# Shaping a minibinder against a TNase-like domain

Our target is a TNase-like domain-containing protein from Gammaproteobacteria, and the sequence may cover just one domain of it. The site we will look at is made mostly of beta strands and loops, with a little helix alongside.

The target: MLDGDTIEVLQDKKPVRIRLANIDAPEKKQAFGRWSTNQLKGLVAALPVTVTYTQTDRYGRIIGRVFTANGTEANRFMVQSGAAWVYDKYNSDNSLPALQRAAQEQKRGLWADSQPVPPWEWRHSK

Our starting binder, 84 residues long: DDDDAVLTVTIDGDKVKYKLGKKAKKLSKKKRKKVLKAAKAIAKVAKKLGIKKFDLYAPLGGDDVLYAKAENPTLFFANINVLN

Structure prediction before any mutation:
Amino acid sequence: MLDGDTIEVLQDKKPVRIRLANIDAPEKKQAFGRWSTNQLKGLVAALPVTVTYTQTDRYGRIIGRVFTANGTEANRFMVQSGAAWVYDKYNSDNSLPALQRAAQEQKRGLWADSQPVPPWEWRHSK
Amino acid sequence: DDDDAVLTVTIDGDKVKYKLGKKAKKLSKKKRKKVLKAAKAIAKVAKKLGIKKFDLYAPLGGDDVLYAKAENPTLFFANINVLN
Repeated sequence: MLDGDTIEVLQDKKPVRIRLANIDAPEKKQAFGRWSTNQLKGLVAALPVTVTYTQTDRYGRIIGRVFTANGTEANRFMVQSGAAWVYDKYNSDNSLPALQRAAQEQKRGLWADSQPVPPWEWRHSK
Repeated sequence: DDDDAVLTVTIDGDKVKYKLGKKAKKLSKKKRKKVLKAAKAIAKVAKKLGIKKFDLYAPLGGDDVLYAKAENPTLFFANINVLN
């Protein structure tokens, strides 16, 4: 488990990193970073997952959607619970913005912060 | 091709068909039950995604890890805990 938008799974006993598509989670040292990681870990860590993808990045990570055995999509769960931002620049799931707005309206997770900073902006400021 | 699969799953509306592939003969009865259990879990997700058919494969040297393949979108089954 690397952070709130990246997991590591075993495929044929080799580690494979999966970057959750469409979302951007707070960085590990950013506010809510550890909390976000714990939400994803709690959802997927002890259970087999199904991953769908159409892309890999140049570092060999699979850019994908991660589903639990119960059919819960981790990517959507992270947005709905206020554990990650929709990454608008790369988002291919048109349903995510509404989930983000609902999380914002209900002050879920990171949206309880009066001045939340997107991870892509935080990375520029260090 | 199909001959390399341990199981093929076909989804037709409410009906889900499970067909053992030729490579399933290399699996114990216990392993075949685990494959079917995993296939049922994957099929639930496949229905949500509109996937109508996928094949399951056992990798070389690994009896407890399965991979799923469908044309679009690509599926794989990564077992964070090796098939329980």

All the structures and binding outcomes here come from computation, and none has been measured. A script chooses the mutations, always in the binder, and we compare each candidate with the parent, the best design so far.

## Asparagine at 48, valine at 79

We begin with asparagine in place of Lys48, in the first helix, and valine in place of Asn79, in the fifth strand. This candidate scores below the starting design. Neither settles reliably on the target, so there are no contacts to explain the difference.

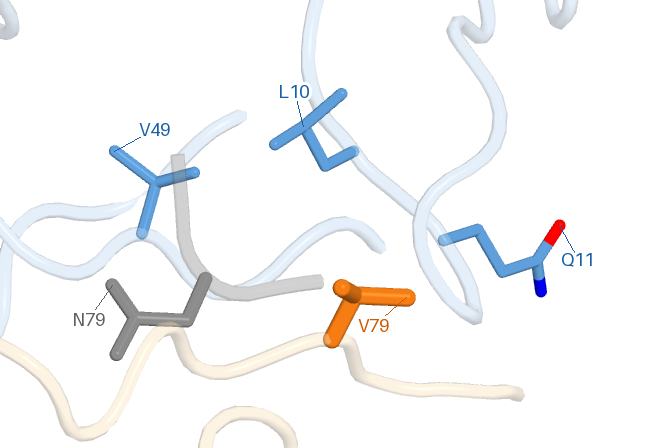
Valine in place of Asn79, designs superimposed, with the old side chain gray, the new one orange, and target Leu10, Gln11 and Val49 blue. The close-ups each come from a single predicted structure, whose polar contacts are dashed; the description keeps to bonds found in a majority of the models.

## Tyrosine at 78, glutamine at 79

Tyrosine in place of Ala78, with glutamine in place of Asn79, is expected to help, and a defined interface appears. The tyrosine ring lies against target Pro48, Val49 and Thr50. The glutamine rests on target Val9 and Leu10 and hydrogen-bonds to the Leu10 backbone, while its own backbone pairs with Val49. Either mutation could be responsible, and both go forward.

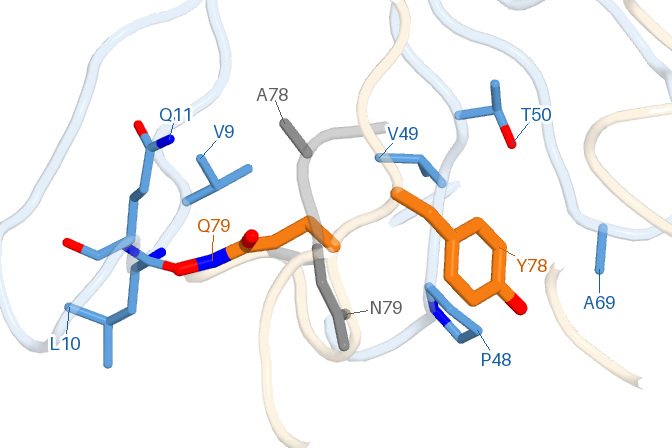
Tyrosine and glutamine in place of Ala78 and Asn79, designs superimposed, near target Val9, Leu10, Pro48, Val49 and Thr50.

## Leucine at 79

With leucine in place of Gln79, the candidate scores far below the parent and loses its defined position. Leucine is similar in size but has no amide for hydrogen bonding, which suggests that hydrophobic bulk alone is insufficient here.

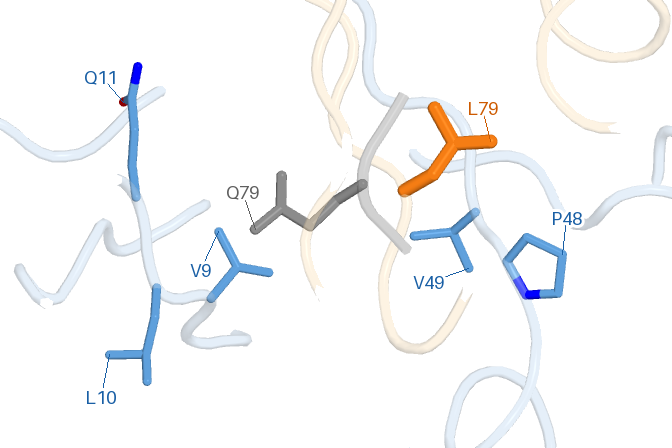
Leucine in place of Gln79, near target Val9, Leu10 and Val49.

## Lysine at 75

Lysine in place of Leu75, in the same strand, scores about level with the parent. Both residues pair with the backbone of target Tyr53 and lean on that residue, lysine presumably using its long hydrocarbon stem. Elsewhere, binder Gln79 gains a hydrogen bond to target Gln11, while binder Val82 loses one to target Leu47. We keep leucine.

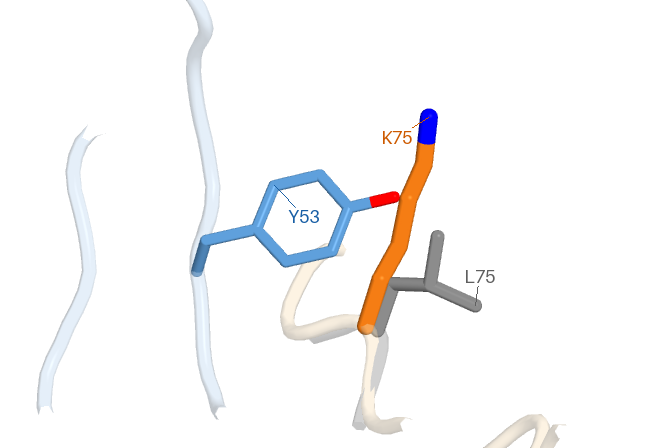
Lysine in place of Leu75, beside target Tyr53.

## Proline at 78, glycine at 79

Proline in place of Tyr78 and glycine in place of Gln79 are expected to hurt badly. The ring and the amide both vanish, and so does any reliable placement. Proline lacks a backbone NH and glycine is very flexible, so the strand itself may also suffer.

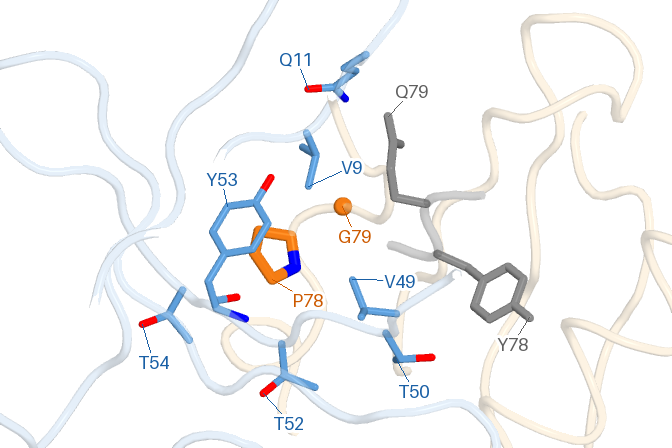
Proline and glycine in place of Tyr78 and Gln79, designs superimposed, near target Val9, Gln11, Val49 and Thr50.

## Arginine at 80, phenylalanine at 81

In the binder's tail, arginine in place of Ile80 and phenylalanine in place of Asn81 score below the parent. The original residues only graze the target, around Leu47 and Pro48, yet the candidate has no dependable binding position. Perhaps the larger side chains crowd this loop.

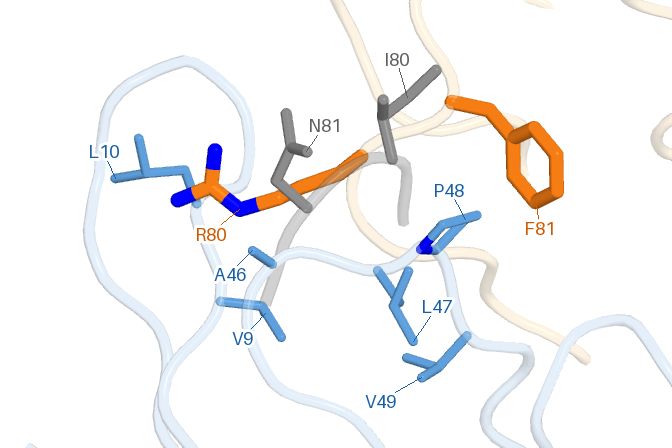
Arginine and phenylalanine in place of Ile80 and Asn81, designs superimposed, near target Ala46, Leu47 and Pro48.

## Isoleucine at 66, asparagine at 80

Isoleucine in place of Leu66, in the fourth strand, and asparagine in place of Ile80 together score above the parent. Position 66 has no lasting target contact either way, and position 80 still just brushes target Leu47 and Pro48. The contacts leave this gain unexplained, and we carry both mutations forward.

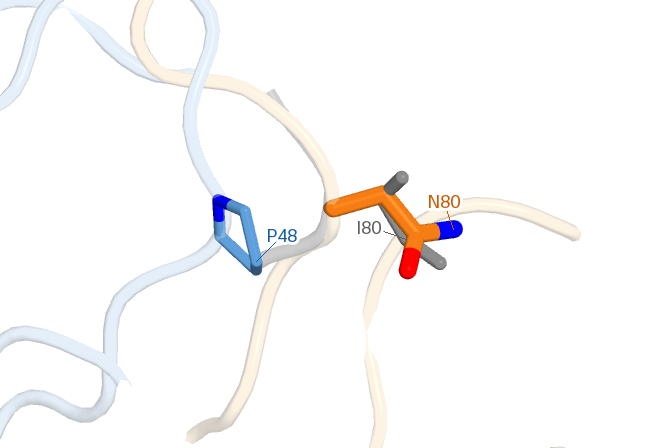
Asparagine in place of Ile80, beside target Pro48.

## Glutamate at 76, lysine at 83

Glutamate in place of Phe76, along with lysine in place of Leu83, is expected to hurt a great deal. Where phenylalanine made light contact, glutamate pairs with the backbone of target Val51 and hydrogen-bonds to Tyr53. Binder Thr74 also engages that tyrosine. But the tail loosens: Leu83 paired with target Glu8 and nestled against Glu8, Val9 and Leu10, whereas lysine only skims Glu8 and Leu10. That loss may outweigh the new bonds, though we cannot separate the mutations.

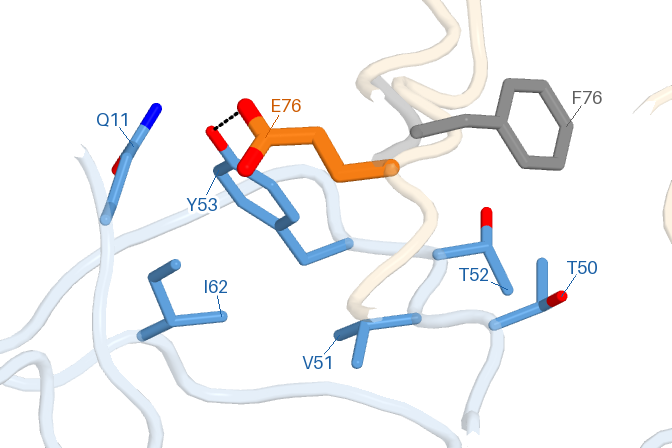
Glutamate in place of Phe76, near target Thr50, Val51, Thr52 and Tyr53.

## Alanine at 49

Back in the helix, alanine in place of Leu49 scores far below the parent, with no settled placement. Leucine makes only slight contact with target Thr52 and Arg65, too little to explain such a drop. Its bulk may also support the binder's own fold.

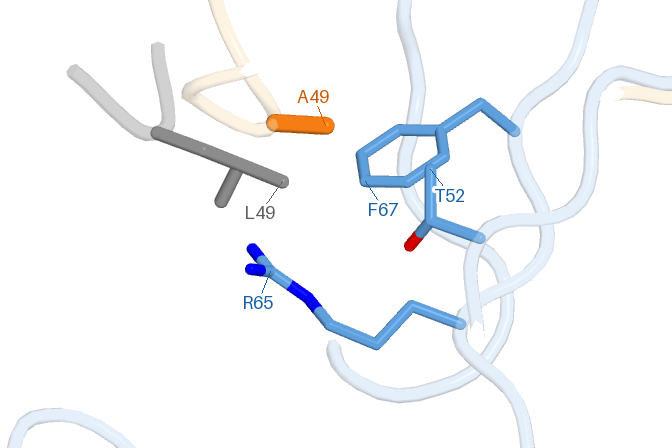
Alanine in place of Leu49, near target Thr52, Arg65 and Phe67.

## Valine at 77, leucine at 82

Next come valine in place of Phe77 and leucine in place of Val82, and the candidate scores far below the parent. Phe77 lightly touched the target strand around Val51. Val82 sat among target Ile7, Val44 and Val49, its backbone bonded to Ala46 and Leu47. No stable arrangement survives; shrinking the ring or overfilling the valine's niche could each be the cause.

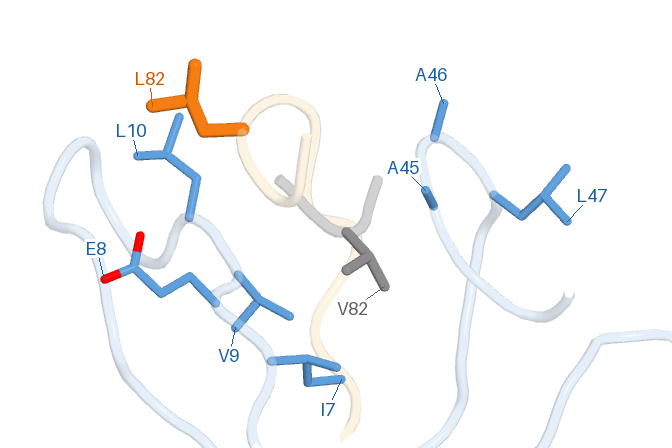
Leucine in place of Val82, designs superimposed, near target Ile7, Ala46 and Leu47.

## Tyrosine at 76, isoleucine at 77

Tyrosine in place of Phe76 and isoleucine in place of Phe77 are expected to hurt considerably. The tyrosine gains packing on target Gln11 and Val51 and backbone pairing with Val51, and new contacts appear with target Met1, Asp12 and Phe67. The isoleucine, however, no longer reaches Val51 or Tyr53 as phenylalanine did. The binder may be shifting into a less favorable fit.

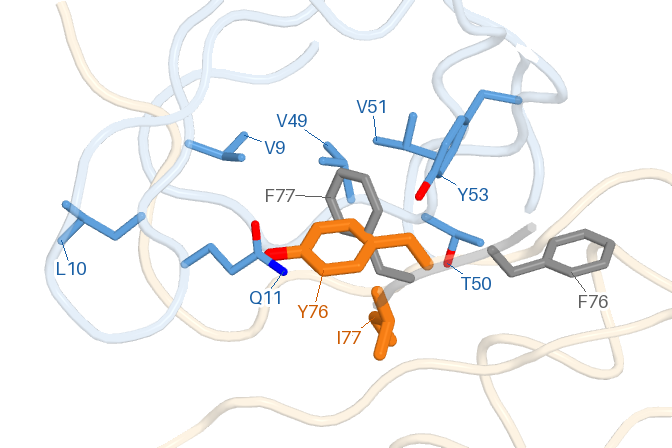
Tyrosine and isoleucine in place of Phe76 and Phe77, near target Gln11, Val49, Val51 and Tyr53.

## Lysine at 64, isoleucine at 79

With lysine in place of Asp64, in a loop, and isoleucine in place of Gln79, we score below the parent. Position 64 loses a faint contact with target Leu10. Glutamine only grazes target Pro48 and Val49 in this parent, while isoleucine presses against Val9 and Val49 and pairs with the Val49 backbone. So the contacts don't account for the decline, and the charge reversal may contribute.

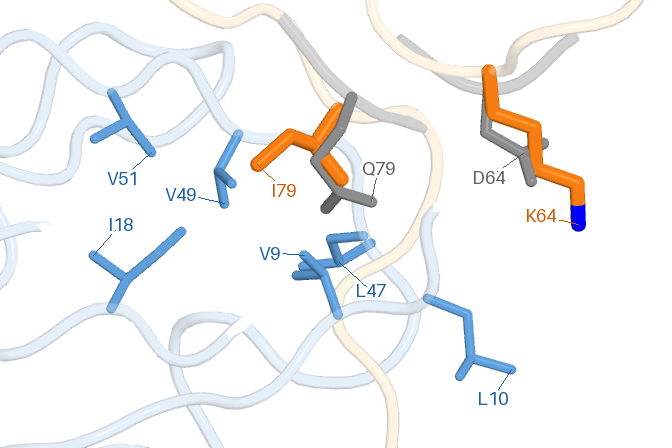
Lysine and isoleucine in place of Asp64 and Gln79, with target Val9, Leu10 and Val49.

## Serine at 82

Serine in place of Val82 is expected to hurt. Valine's packing on target Ile7, Val44 and Val49 disappears, along with its backbone bonds to Ala46 and Leu47, leaving a passing touch on Leu10. Serine is probably too small and polar to hold the tail in that hydrophobic niche.

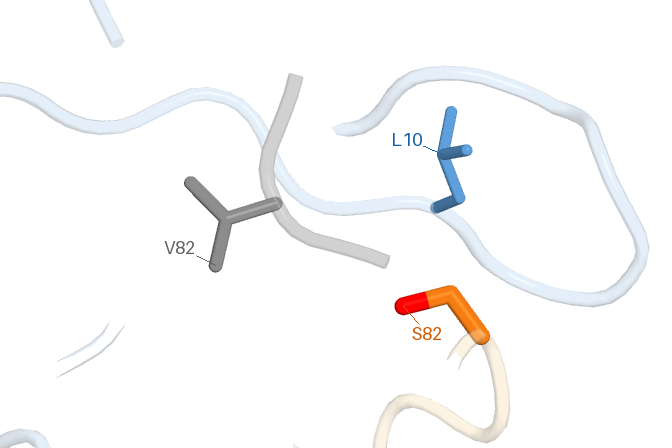
Serine in place of Val82, designs superimposed, beside target Leu10.

## Serine at 1, valine at 5

At the binder's N-terminus, serine in place of Asp1 and valine in place of Ala5 score above the parent. Neither position contacts the target consistently, before or after. Binder Lys44 does gain a hydrogen bond to the backbone of target Ala69, so the effect is presumably indirect. Both mutations stay.

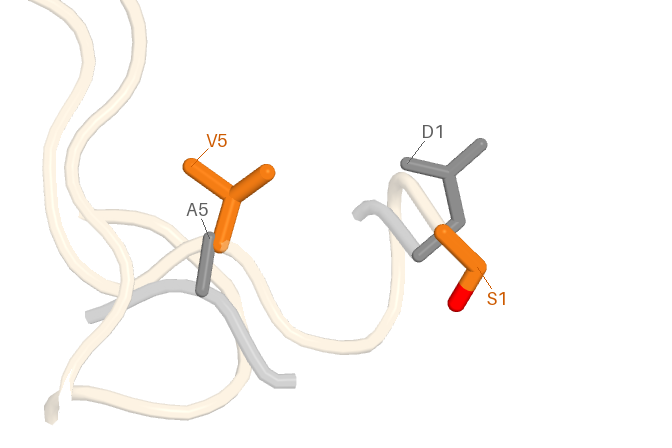
Serine and valine in place of Asp1 and Ala5, with no target residue close enough to draw.

## Lysine at 67

Lysine in place of Tyr67, in the fourth strand, is expected to help. Each side chain only brushes target Gln11, so the contacts offer no clear reason. This candidate becomes the parent.

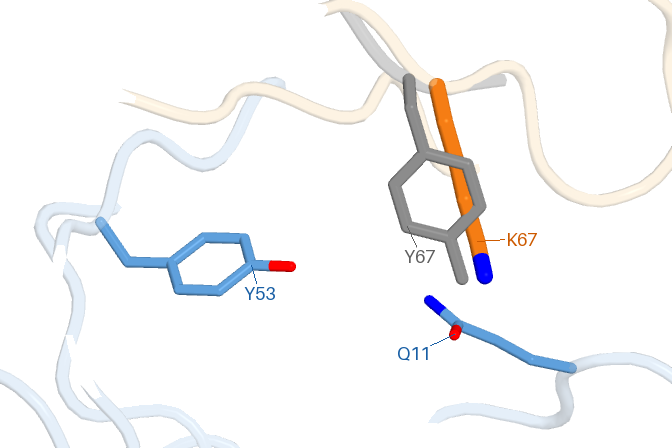
Lysine in place of Tyr67, near target Gln11 and Tyr53.

## Valine at 42, tyrosine at 77

Valine in place of Ile42, in the helix, and tyrosine in place of Phe77 score far below the parent. Position 42 keeps its light touch on target Thr50. In this parent, Phe77 fits against target Ile18, Val51, Tyr53 and Ile62 and pairs with the Val51 backbone; tyrosine lies on Pro48 instead. Other contacts rearrange too, and binder Lys44 loses its bond to target Ala69. The added hydroxyl may not suit the hydrophobic patch, though it is never tested alone.

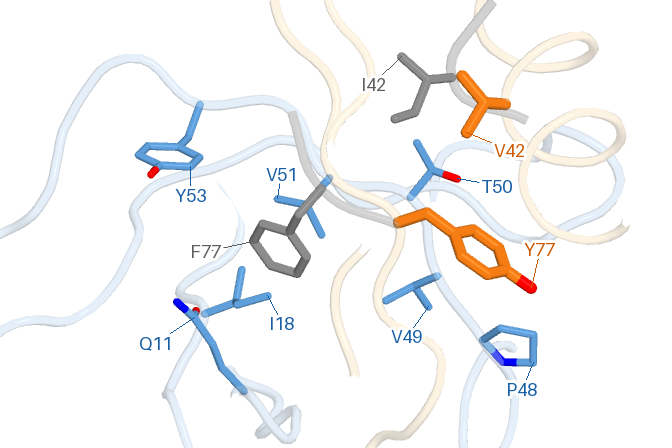
Valine and tyrosine in place of Ile42 and Phe77, with target Ile18, Pro48, Val51 and Tyr53.

## What this target wants

Our best design is the one that introduces Lys67, and it also carries Ser1, Val5, Ile66, Tyr78, Gln79 and Asn80. It scores far above the start, with a confidently predicted interface.

Its sequence: SDDDVVLTVTIDGDKVKYKLGKKAKKLSKKKRKKVLKAAKAIAKVAKKLGIKKFDLYAPLGGDDVIKAKAENPTLFFYQNNVLN

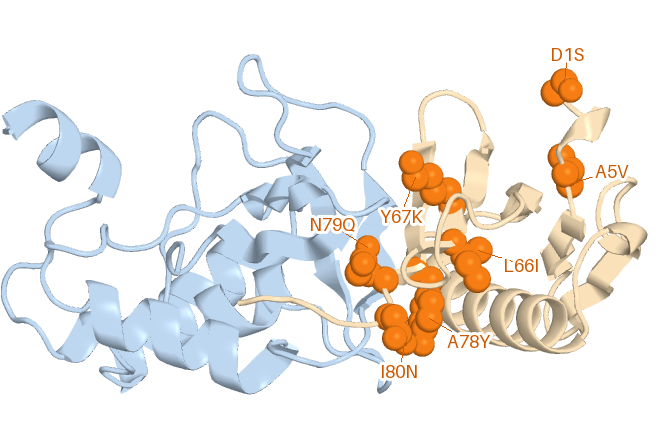
The whole final complex, target pale blue and binder pale orange, with side chains that differ from the start as orange spheres.

The predictions favor a binder strand that pairs with the target's backbone, joining binder positions 75, 77 and 79 to target Tyr53, Val51 and Val49. Position 75 accepts leucine or lysine. At 77 they favor phenylalanine, filling the hydrophobic patch, and at 78 a tyrosine ring over target Pro48. At 79 they favor glutamine, whose amide can reach the target's Leu10 backbone and Gln11.

The tail does best with a compact valine at 82 and leucine at 83, both making hydrophobic contacts and backbone bonds. The helix adds Val45 against target Thr50 and Phe67, Leu49 against target Thr52, and lysines at 44 and 48 that bond to the target backbone at Ala69 and Gly71.

The clearest things to avoid, each tested alone, are leucine at 79, alanine at 49 and serine at 82. Every candidate that replaces Phe77 or Leu83 also fares much worse, though always with a second mutation. And extra contacts alone do not guarantee better predicted binding.